Scientist: How does a binder grip a stretch of beta sheet where glutamates and arginines lie side by side, with only a few small, uncharged side chains between them?

The target is (R)-specific enoyl-CoA hydratase: MIPEEGEIRSYERTFTEEDIERFAELSGDSGRQHVERDAEGRLMAQGLLTATLPTKIGGEMNYIARTLDFEFLQPVYAGETITCETEMTRVSEESERTLLASEFVCTNEDGTEVLRGESDGLIPK

The starting nanobody is: QLQLVESGGGLVQAGGSMRLSCAASRNIRGYRMGWHRQAPGKQRELVAKISPRFTDYADSVKGRFTISRDNTKNTVYLQMNSLKVEDTAVYYCAAREFGESEEYWGQGTQVTVSS

Computed backbone of the complex, before any changes:
């Protein structure tokens, strides 16, 4: 269903060490922080793994992104639950498609923003 | 087609406060709105911007200025506190619709801070 302007959709996910390891294999992003625990025993998620939250929200609407702009604000570690909220900032109907713009923010359990950004694109009819 | 009209500028003593308004000709919810300023002999610089989810400020005004919006009045405000002589500038309201590259600008309102 086509979203309305001002509508907010949310999705949350707890990232596991297995998720981070699988994403390193899939994406090729095997930076040391993603494959070896730090001094505190923590494994850091890839920034783009966190970005799967807003893109999953888009995918549920059959959204095709033209642009995605991410600002990575804080690291995310295995075991953390991250909540993404995406607000539909513009919805414009056309004969063959719906144009859509959005802003999104991902927060950890403490309410700290870990990722923010925006996107524009379309939903085919 | 979006028209922006600034008001509220004028002369104010250092340490004083002033509130600027930017009235838009249509609903502003689909727009990123902002205030810019241009001091004599300087380049125009961003002061503050506001969208449905975010507000951002230039470092030089953070803690002193507050941007806000009233969607029912299609108006954006800039509350300026603890004004300094270096805040003297022409202040412009600007808007960009989400998903577009075109920016709309007001004509500007002069703010003069005297010592």
């Amino acid at each position: 269903m086509i979203p309305e302007e001002g509508e907010i959709r949310s999705y949350e996910r707890t990232f596991t060490e297995e998720d981070i390891e699988r994403f390193a294999e899939l994406s090729g992003d095997s930076g040391r922080q993603h494959v070896e625990r730090d001094a505190e025993g923590r494994l850091m998620a890839q920034g783009l793994l966190t970005a799967t939250l807003p893109t999953k929200i888009g995918g549920e609407m059959n959204y095709i992104a033209r642009t995605l702009d991410f600002e990575f604000l804080q690291p995310v570690y295995a075991g953390e639950t991250i909540t993404c909220e995406t607000e539909m900032t513009r919805v414009s109907e056309e004969s063959e498609r719906t144009l859509l713009a959005s802003e999104f923010v991902c927060t950890n359990e403490d309410g700290t923003e870990v990722l923010r950004g925006e996107s524009d694109g379309l939903i085919p009819k | 087609q979006l028209q922006l009209v600034e008001s509220g500028g004028g002369l104010v003593q250092a340490g004083g406060s002033m509130r600027l308004s930017c009235a838009a000709s249509r609903n502003i919810r689909g727009y990123r709105m902002g205030w810019h300023r241009q001091a004599p002999g300087k380049q125009r610089e961003l002061v503050a911007k506001i969208s449905p989810r975010f507000t951002d400020y230039a470092d030089s005004v953070k803690g002193r200025f507050t941007i806000s919006r009233d969607n029912t009045k299609n108006t954006v405000y800039l509350q300026m506190n603890s004004l300094k002589v270096e805040d003297t500038a022409v202040y412009y309201c600007a808007a960009r619709e989400f998903g577009e590259s075109e920016e709309y600008w007001g004509q500007g309102t002069q703010v003069t801070v005297s010592s």

Colleague: It has to match each charge locally while finding somewhere to pack. These structures and outcomes are all computed predictions, and real binding may differ. Numbering runs sequentially along each chain, without an antibody scheme. Each variant is compared with the template, the best design so far.

Scientist: With glutamate in place of the binder's Asp56, does the variant still hold onto the target as well?

Colleague: No, it is predicted to hold on less well. Asp56, in CDR2, forms a salt bridge with target Arg116. Glutamate keeps the charge, so its extra length may be the trouble, but the variant cannot be placed reliably on the target.

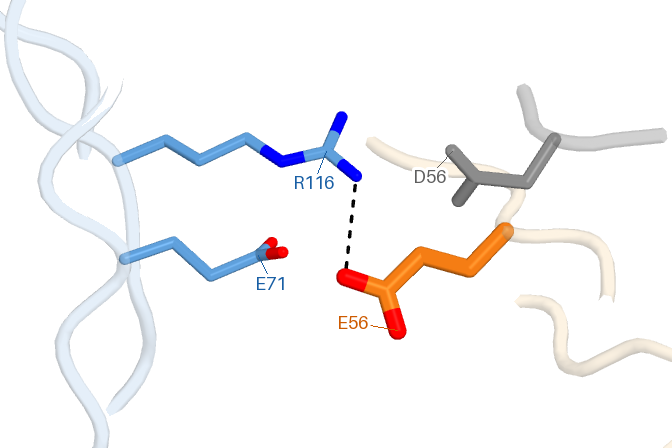
Glutamate (orange) in place of binder Asp56 (gray), with target Glu71 and Arg116 (blue). Only one of the repeated predictions is pictured each time, with dashes for its possible hydrogen bonds; the description keeps to bonds found in a majority of the models.

Scientist: Will the target be bound less tightly with glutamine in place of Arg29, leucine of Gly30, alanine of Ser51 and threonine of Glu100?

Colleague: Yes, less tightly in the prediction, with no dependable pose. Removing Ser51's hydrogen bond to target Glu103 and Glu100's salt bridge to target Arg90 could both contribute.

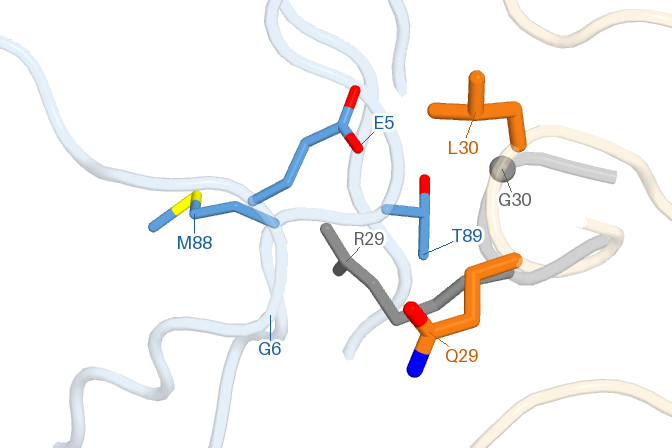
Binder Gln29 and Leu30, laid onto the template's pose, with target Glu5 and Thr89.

Scientist: Is histidine in place of Arg29 likely to strengthen binding?

Colleague: Yes, that is expected, and this becomes the template. Arg29, in CDR1, only grazes the surface. Histidine hydrogen-bonds to target Glu5 and Glu87 and rests against target Glu5 and Thr89, so a compact polar ring seems to fit better than a long, flexible cation.

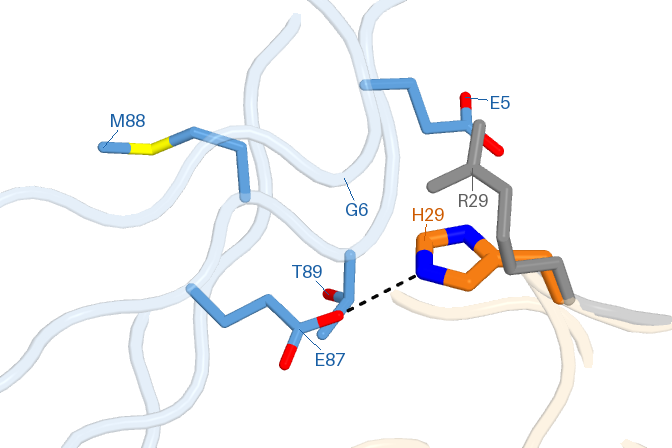
Histidine in place of Arg29, with target Glu5, Glu87 and Thr89.

Scientist: Does serine in place of Pro52 make this binder stickier?

Colleague: No, it is modelled as far less sticky, and its placement is uncertain. Pro52, in CDR2, lies against target Thr89. This template may depend on that packing or on proline's stiff backbone.

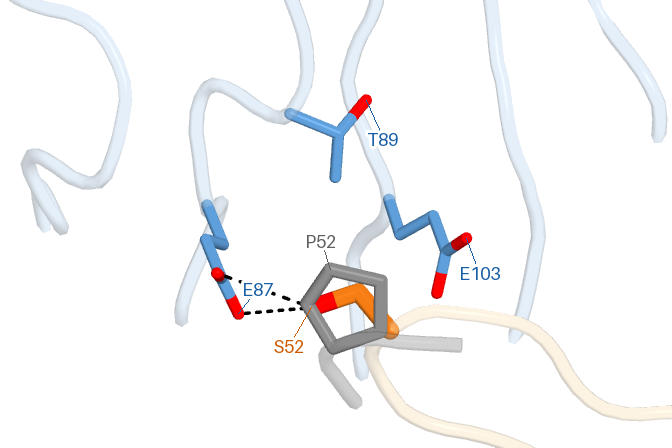
Serine in place of Pro52, with target Glu87, Thr89 and Glu103.

Scientist: How is recognition affected by leucine in place of Gly30, glycine of Ser51, leucine of Phe98 and phenylalanine of Gly99?

Colleague: Predicted recognition suffers greatly, and no convincing complex emerges. In the template's CDR3, Phe98 covers target Thr89, Ala101 and Glu103. Losing that ring may matter, but the four effects cannot be separated.

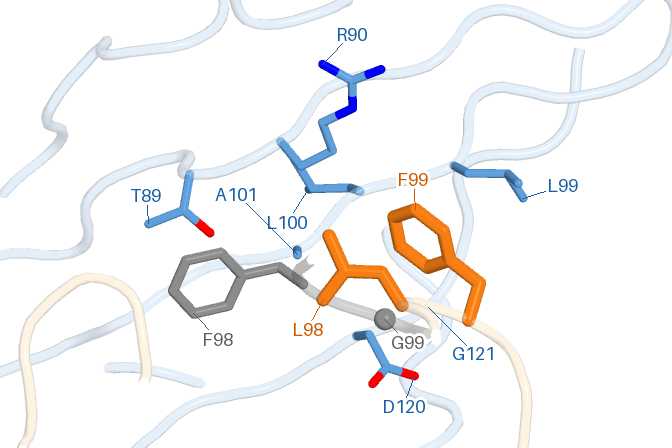
Binder Phe99 and Leu98, with target Thr89, Arg90, Ala101 and Asp120.

Scientist: With tyrosine in place of Phe98, does the binder hold on as well as before?

Colleague: No, its predicted hold is weaker. Tyrosine adds only a hydroxyl to the ring lying over target Ala101. Burying a polar group can be costly, though without a trustworthy pose the cause stays open.

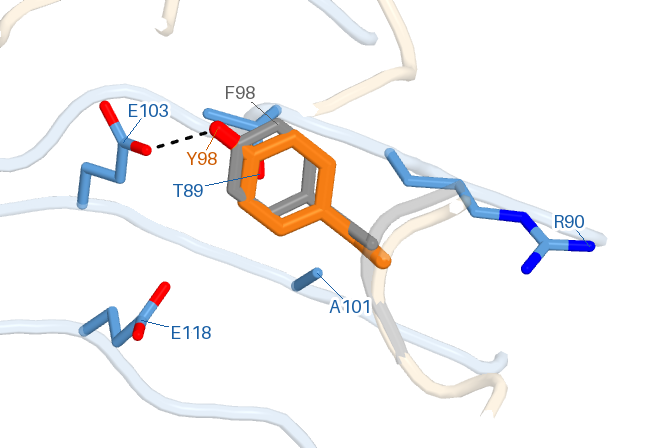
Tyrosine in place of Phe98, with target Thr89, Ala101 and Glu103.

Scientist: Will binding be looser with glutamate in place of Phe54, aspartate of Glu97, lysine of Phe98 and aspartate of Glu100?

Colleague: Yes, it is computed to be much looser, with no settled placement. Two packing rings become charged chains, and both acids that pair with target Arg90 are shortened. Any of these could hurt.

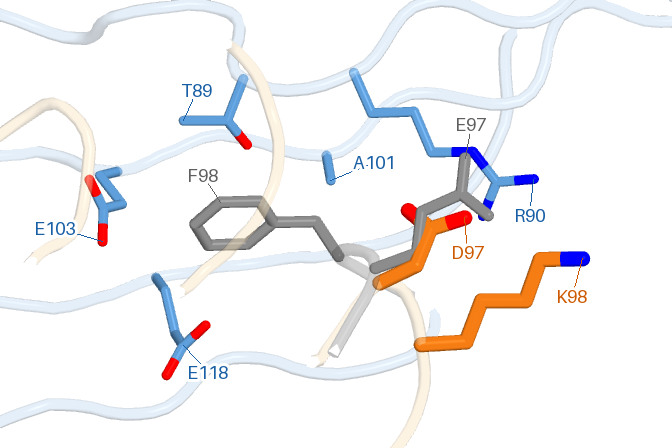
Binder Lys98 and Asp97, laid onto the template's pose, with target Arg90 and Ala101.

Scientist: Is tyrosine in place of Gly99 likely to strengthen binding?

Colleague: No, it is predicted to weaken it sharply. Gly99's backbone hydrogen-bonds to target Arg66, whereas the variant's contacts are uncertain. CDR3 may need a bend that glycine allows, or lack room for a ring.

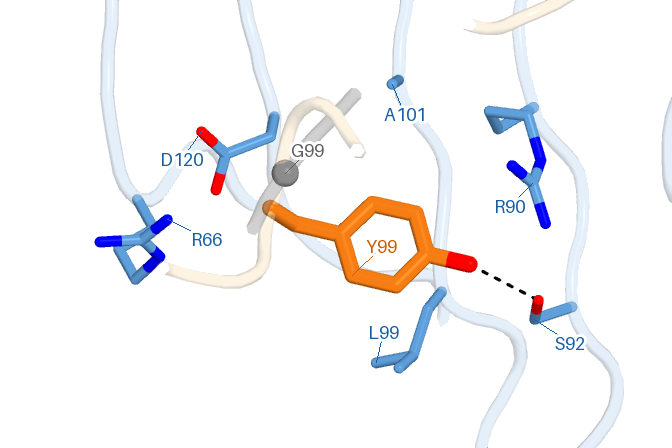
Tyrosine in place of Gly99, with target Arg66, Arg90 and Asp120.

Scientist: Does histidine in place of Pro52 make the binder stickier?

Colleague: No, much less sticky, by prediction. Proline's contact with target Thr89 has no clear successor, since the pose is unresolved. Histidine may be too bulky here, or may loosen the loop.

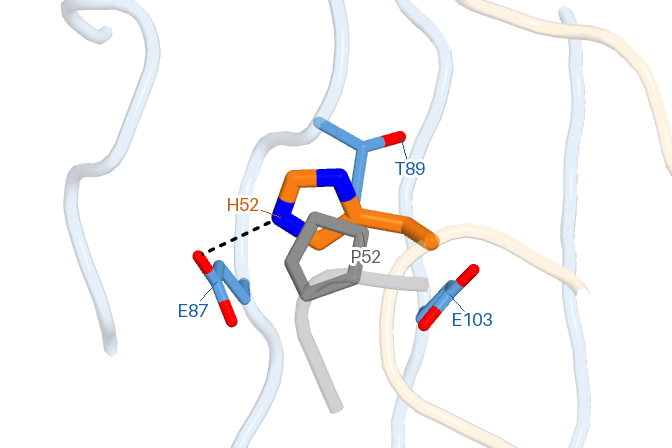
Histidine in place of Pro52, with target Glu87, Thr89 and Glu103.

Scientist: What happens to recognition with tyrosine in place of Ser51, glycine of Arg53, lysine of Phe54 and glutamine of Phe98?

Colleague: It is expected to suffer badly, and no reliable arrangement appears. Arg53 bridges to target Glu85 and Glu87, while Phe54 sits against target Glu103, Val105 and Arg116. Those side chains go along with Ser51 and Phe98, so no single loss takes the blame.

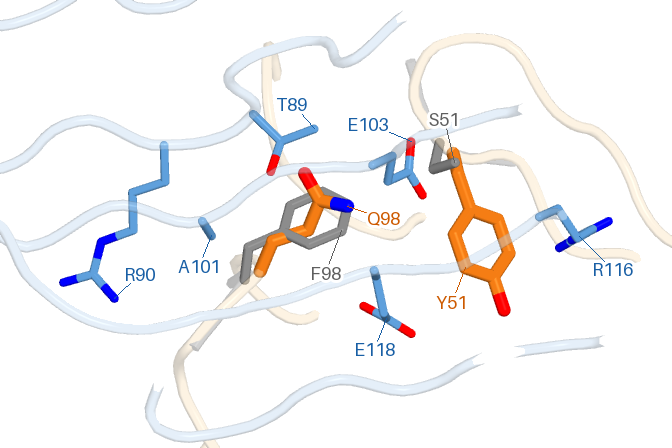
Binder Gln98 and Tyr51, laid onto the template's pose, with target Glu103 and Glu118.

Scientist: With lysine in place of Arg32, does the variant hold on as well?

Colleague: Yes, and even better in the prediction, so lysine is carried forward. Both residues form a salt bridge from CDR1 to target Glu118. The charge pairing survives, but the contacts do not explain the gain.

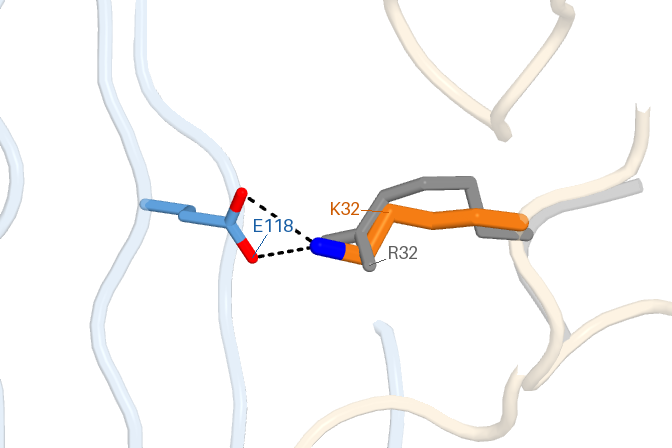
Lysine in place of Arg32, with target Glu118.

Scientist: Will the target be bound less tightly with arginine in place of His29, lysine of Pro52, asparagine of Phe98 and threonine of Glu100?

Colleague: Yes, far less tightly as modelled, with no credible pose. This undoes the helpful histidine, replaces two other rings touching target Thr89 and removes an acid paired with target Arg90. The damage may be shared.

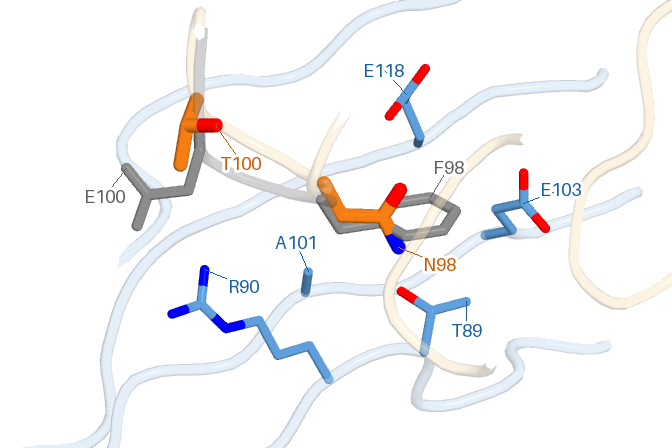
Binder Asn98 and Thr100, laid onto the template's pose, with target Thr89 and Arg90.

Scientist: Is binding likely to strengthen with tyrosine in place of His29, arginine of Gly30, asparagine of Pro52 and arginine of Phe54?

Colleague: No, a large weakening is predicted. His29's hydrogen bond to target Glu5 is at risk, and a positive charge replaces the ring beside target Arg116. Repulsion is plausible, but the variant's position is too uncertain to tell.

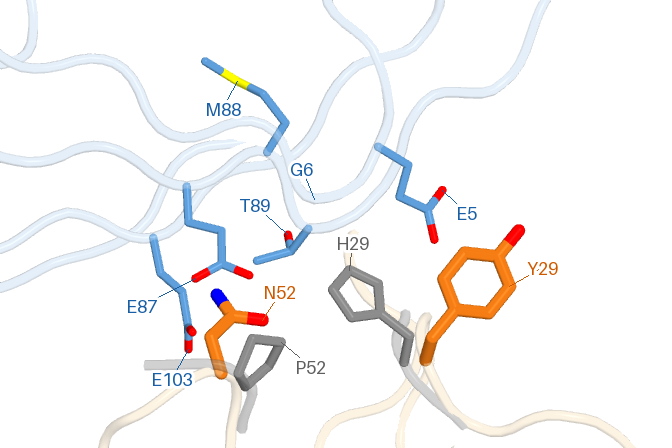
Binder Tyr29 and Asn52, laid onto the template's pose, with target Glu5 and Thr89.

Scientist: Now that the template has Lys32, does tyrosine in place of Phe98 make it stickier?

Colleague: No, it is predicted to be less sticky. Tyrosine keeps the ring's packing and the backbone hydrogen bond to target Arg90, and adds a hydrogen bond to target Glu103. Perhaps that bond does not repay the cost of shedding water in this setting.

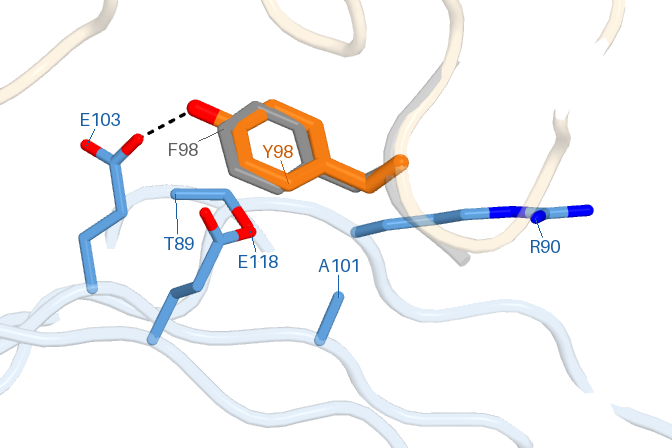
Tyrosine in place of Phe98, with target Arg90, Ala101 and Glu103.

Scientist: I wonder what histidine in place of Ser51 does to recognition.

Colleague: Computed recognition suffers severely. Serine's small hydroxyl hydrogen-bonds from CDR2 to target Glu103. A ring may crowd that spot, though there is no firm pose to confirm it.

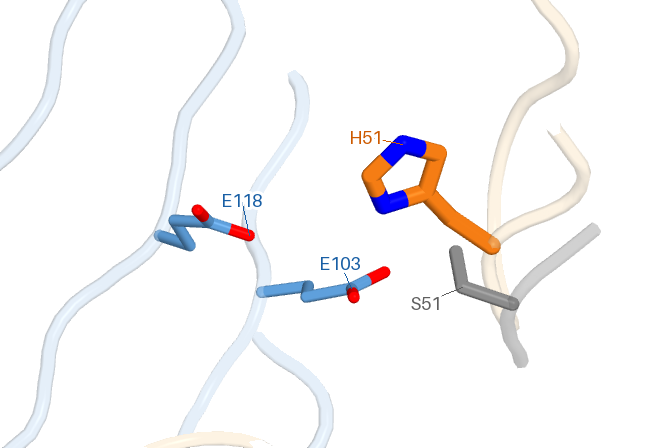
Histidine in place of Ser51, with target Glu103 and Glu118.

Scientist: With isoleucine in place of Pro52, is the hold as good as before?

Colleague: No, the expected hold is weaker. Isoleucine still touches target Thr89, adding packing against target Glu87 and a backbone hydrogen bond to target Glu103. However, binder His29 loses its packing with target Thr89, and binder Phe54 with target Val105. Those losses may outweigh the gains, even with binder Phe98 now leaning on target Arg90.

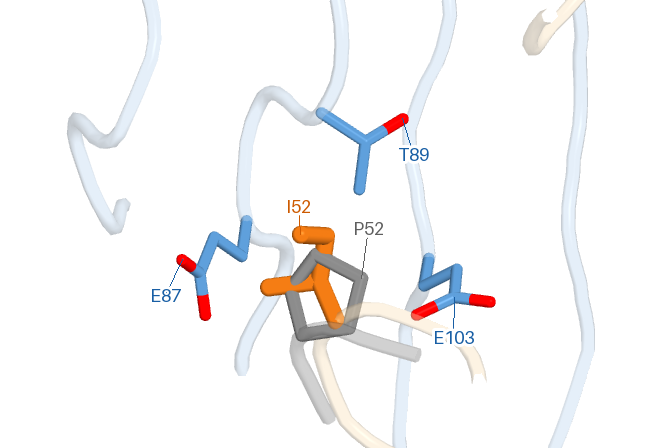
Isoleucine in place of Pro52, with target Glu87, Thr89 and Glu103.

Scientist: Will binding be looser with asparagine in place of Ser51, leucine of Pro52, serine of Phe54 and isoleucine of Phe98?

Colleague: Yes, far looser by prediction, and the complex is poorly defined. Three of the replaced residues contact target Glu103, including two aromatics. Flat rings may cover this sheet better, but nothing here isolates their role.

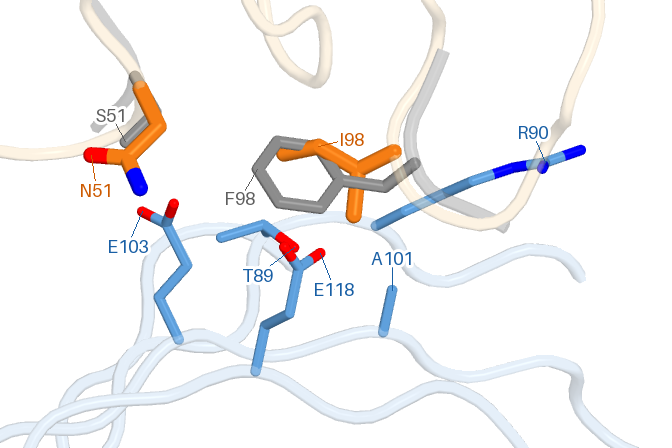
Binder Ile98 and Asn51, laid onto the template's pose, with target Ala101 and Glu103.

Scientist: Is threonine in place of Gly30 likely to strengthen binding?

Colleague: Yes, stronger binding is predicted, and this becomes the template. Glycine only brushes target Glu5 and Thr89, whereas threonine gives CDR1 a side chain to lay against target Arg90. That apparently outweighs binder His29 losing its packing with target Glu5 and Thr89.

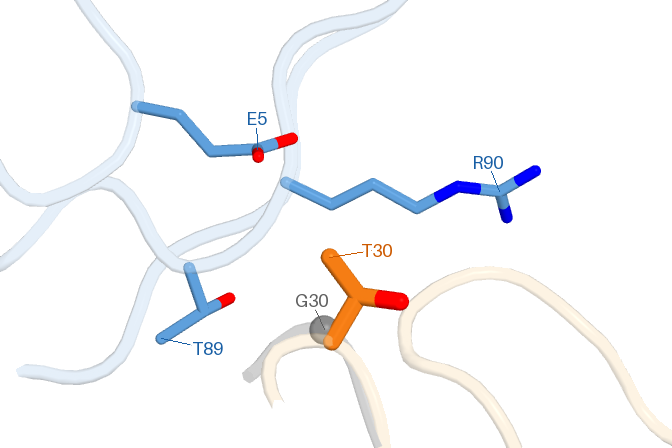
Threonine in place of Gly30, with target Glu5, Thr89 and Arg90.

Scientist: Is the binder stickier with phenylalanine in place of Tyr31, serine of Pro52, isoleucine of Thr55 and tyrosine of Phe98?

Colleague: Yes, it is modelled as stickier, and all four are kept. Ser52 trades packing against target Thr89 for a hydrogen bond to target Glu87. Tyr98 keeps the ring's contacts and hydrogen-bonds to target Glu103, while binder Phe54 loses its packing with target Val105. Binder positions 31 and 55 make no lasting target contact before or after.

Ser52 and Tyr98 each fare worse alone in earlier templates, so context evidently matters. Thr30 or the accompanying substitutions may reposition the loops, but none can be credited individually.

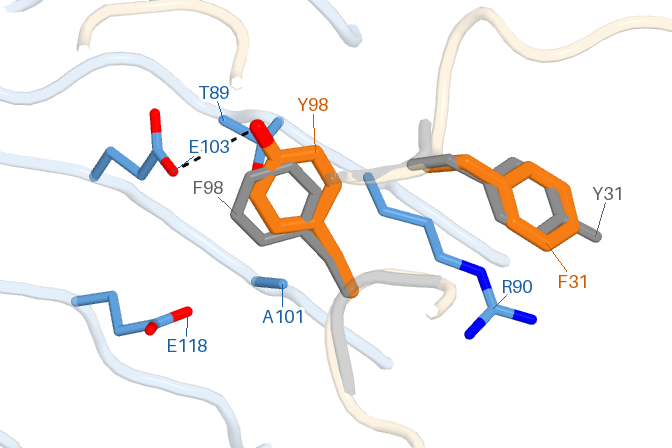
Binder Tyr98 and Phe31, with target Thr89, Arg90, Ala101 and Glu103.

Scientist: Which design comes out best overall?

Colleague: That last variant. It is predicted to bind far better than the starting nanobody, with moderate confidence in its interface.

Its sequence is: QLQLVESGGGLVQAGGSMRLSCAASRNIHTFKMGWHRQAPGKQRELVAKISSRFIDYADSVKGRFTISRDNTKNTVYLQMNSLKVEDTAVYYCAAREYGESEEYWGQGTQVTVSS

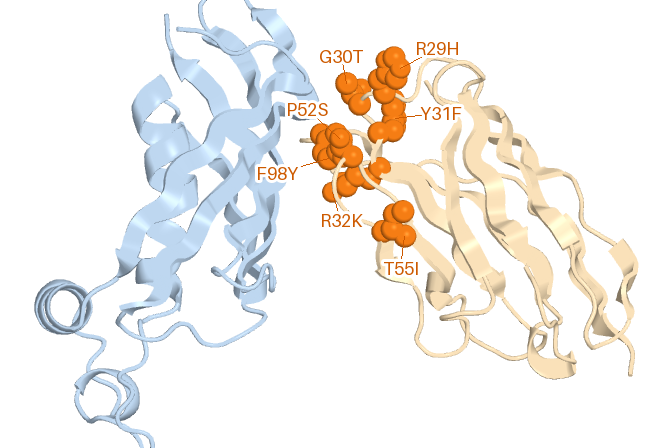
The whole final complex, with the target pale blue, the binder pale orange and side chains that differ from the start as orange spheres.

Scientist: So what does this target want from a binder?

Colleague: The predictions favor aromatic packing surrounded by matched charges. The binder's ring at 98 covers target Thr89, Arg90, Ala101 and Glu103, and its Phe54 meets target Glu103 and Arg116. Binder Arg53 pairs with target Glu85 and Glu87, and lysine is preferred to arginine at 32, opposite target Glu118. Among the binder's acids, Glu97 and Glu100 pair with target Arg90, and the short Asp56 with target Arg116, although binder Lys49 leaves a like charge near that arginine.

Compact polar residues suit the other binder positions: Thr30 against target Arg90, Ser51 beside target Glu103, and histidine at 29, though its early contacts do not persist. Serine at 52 and tyrosine at 98 are favored only in the final combination; otherwise proline and phenylalanine do better.

The predictions argue against bulky residues at binder positions 51, 52 and 99, a longer acid at 56, and combinations that strip out the aromatic rings. They also caution against judging a substitution by an added hydrogen bond alone.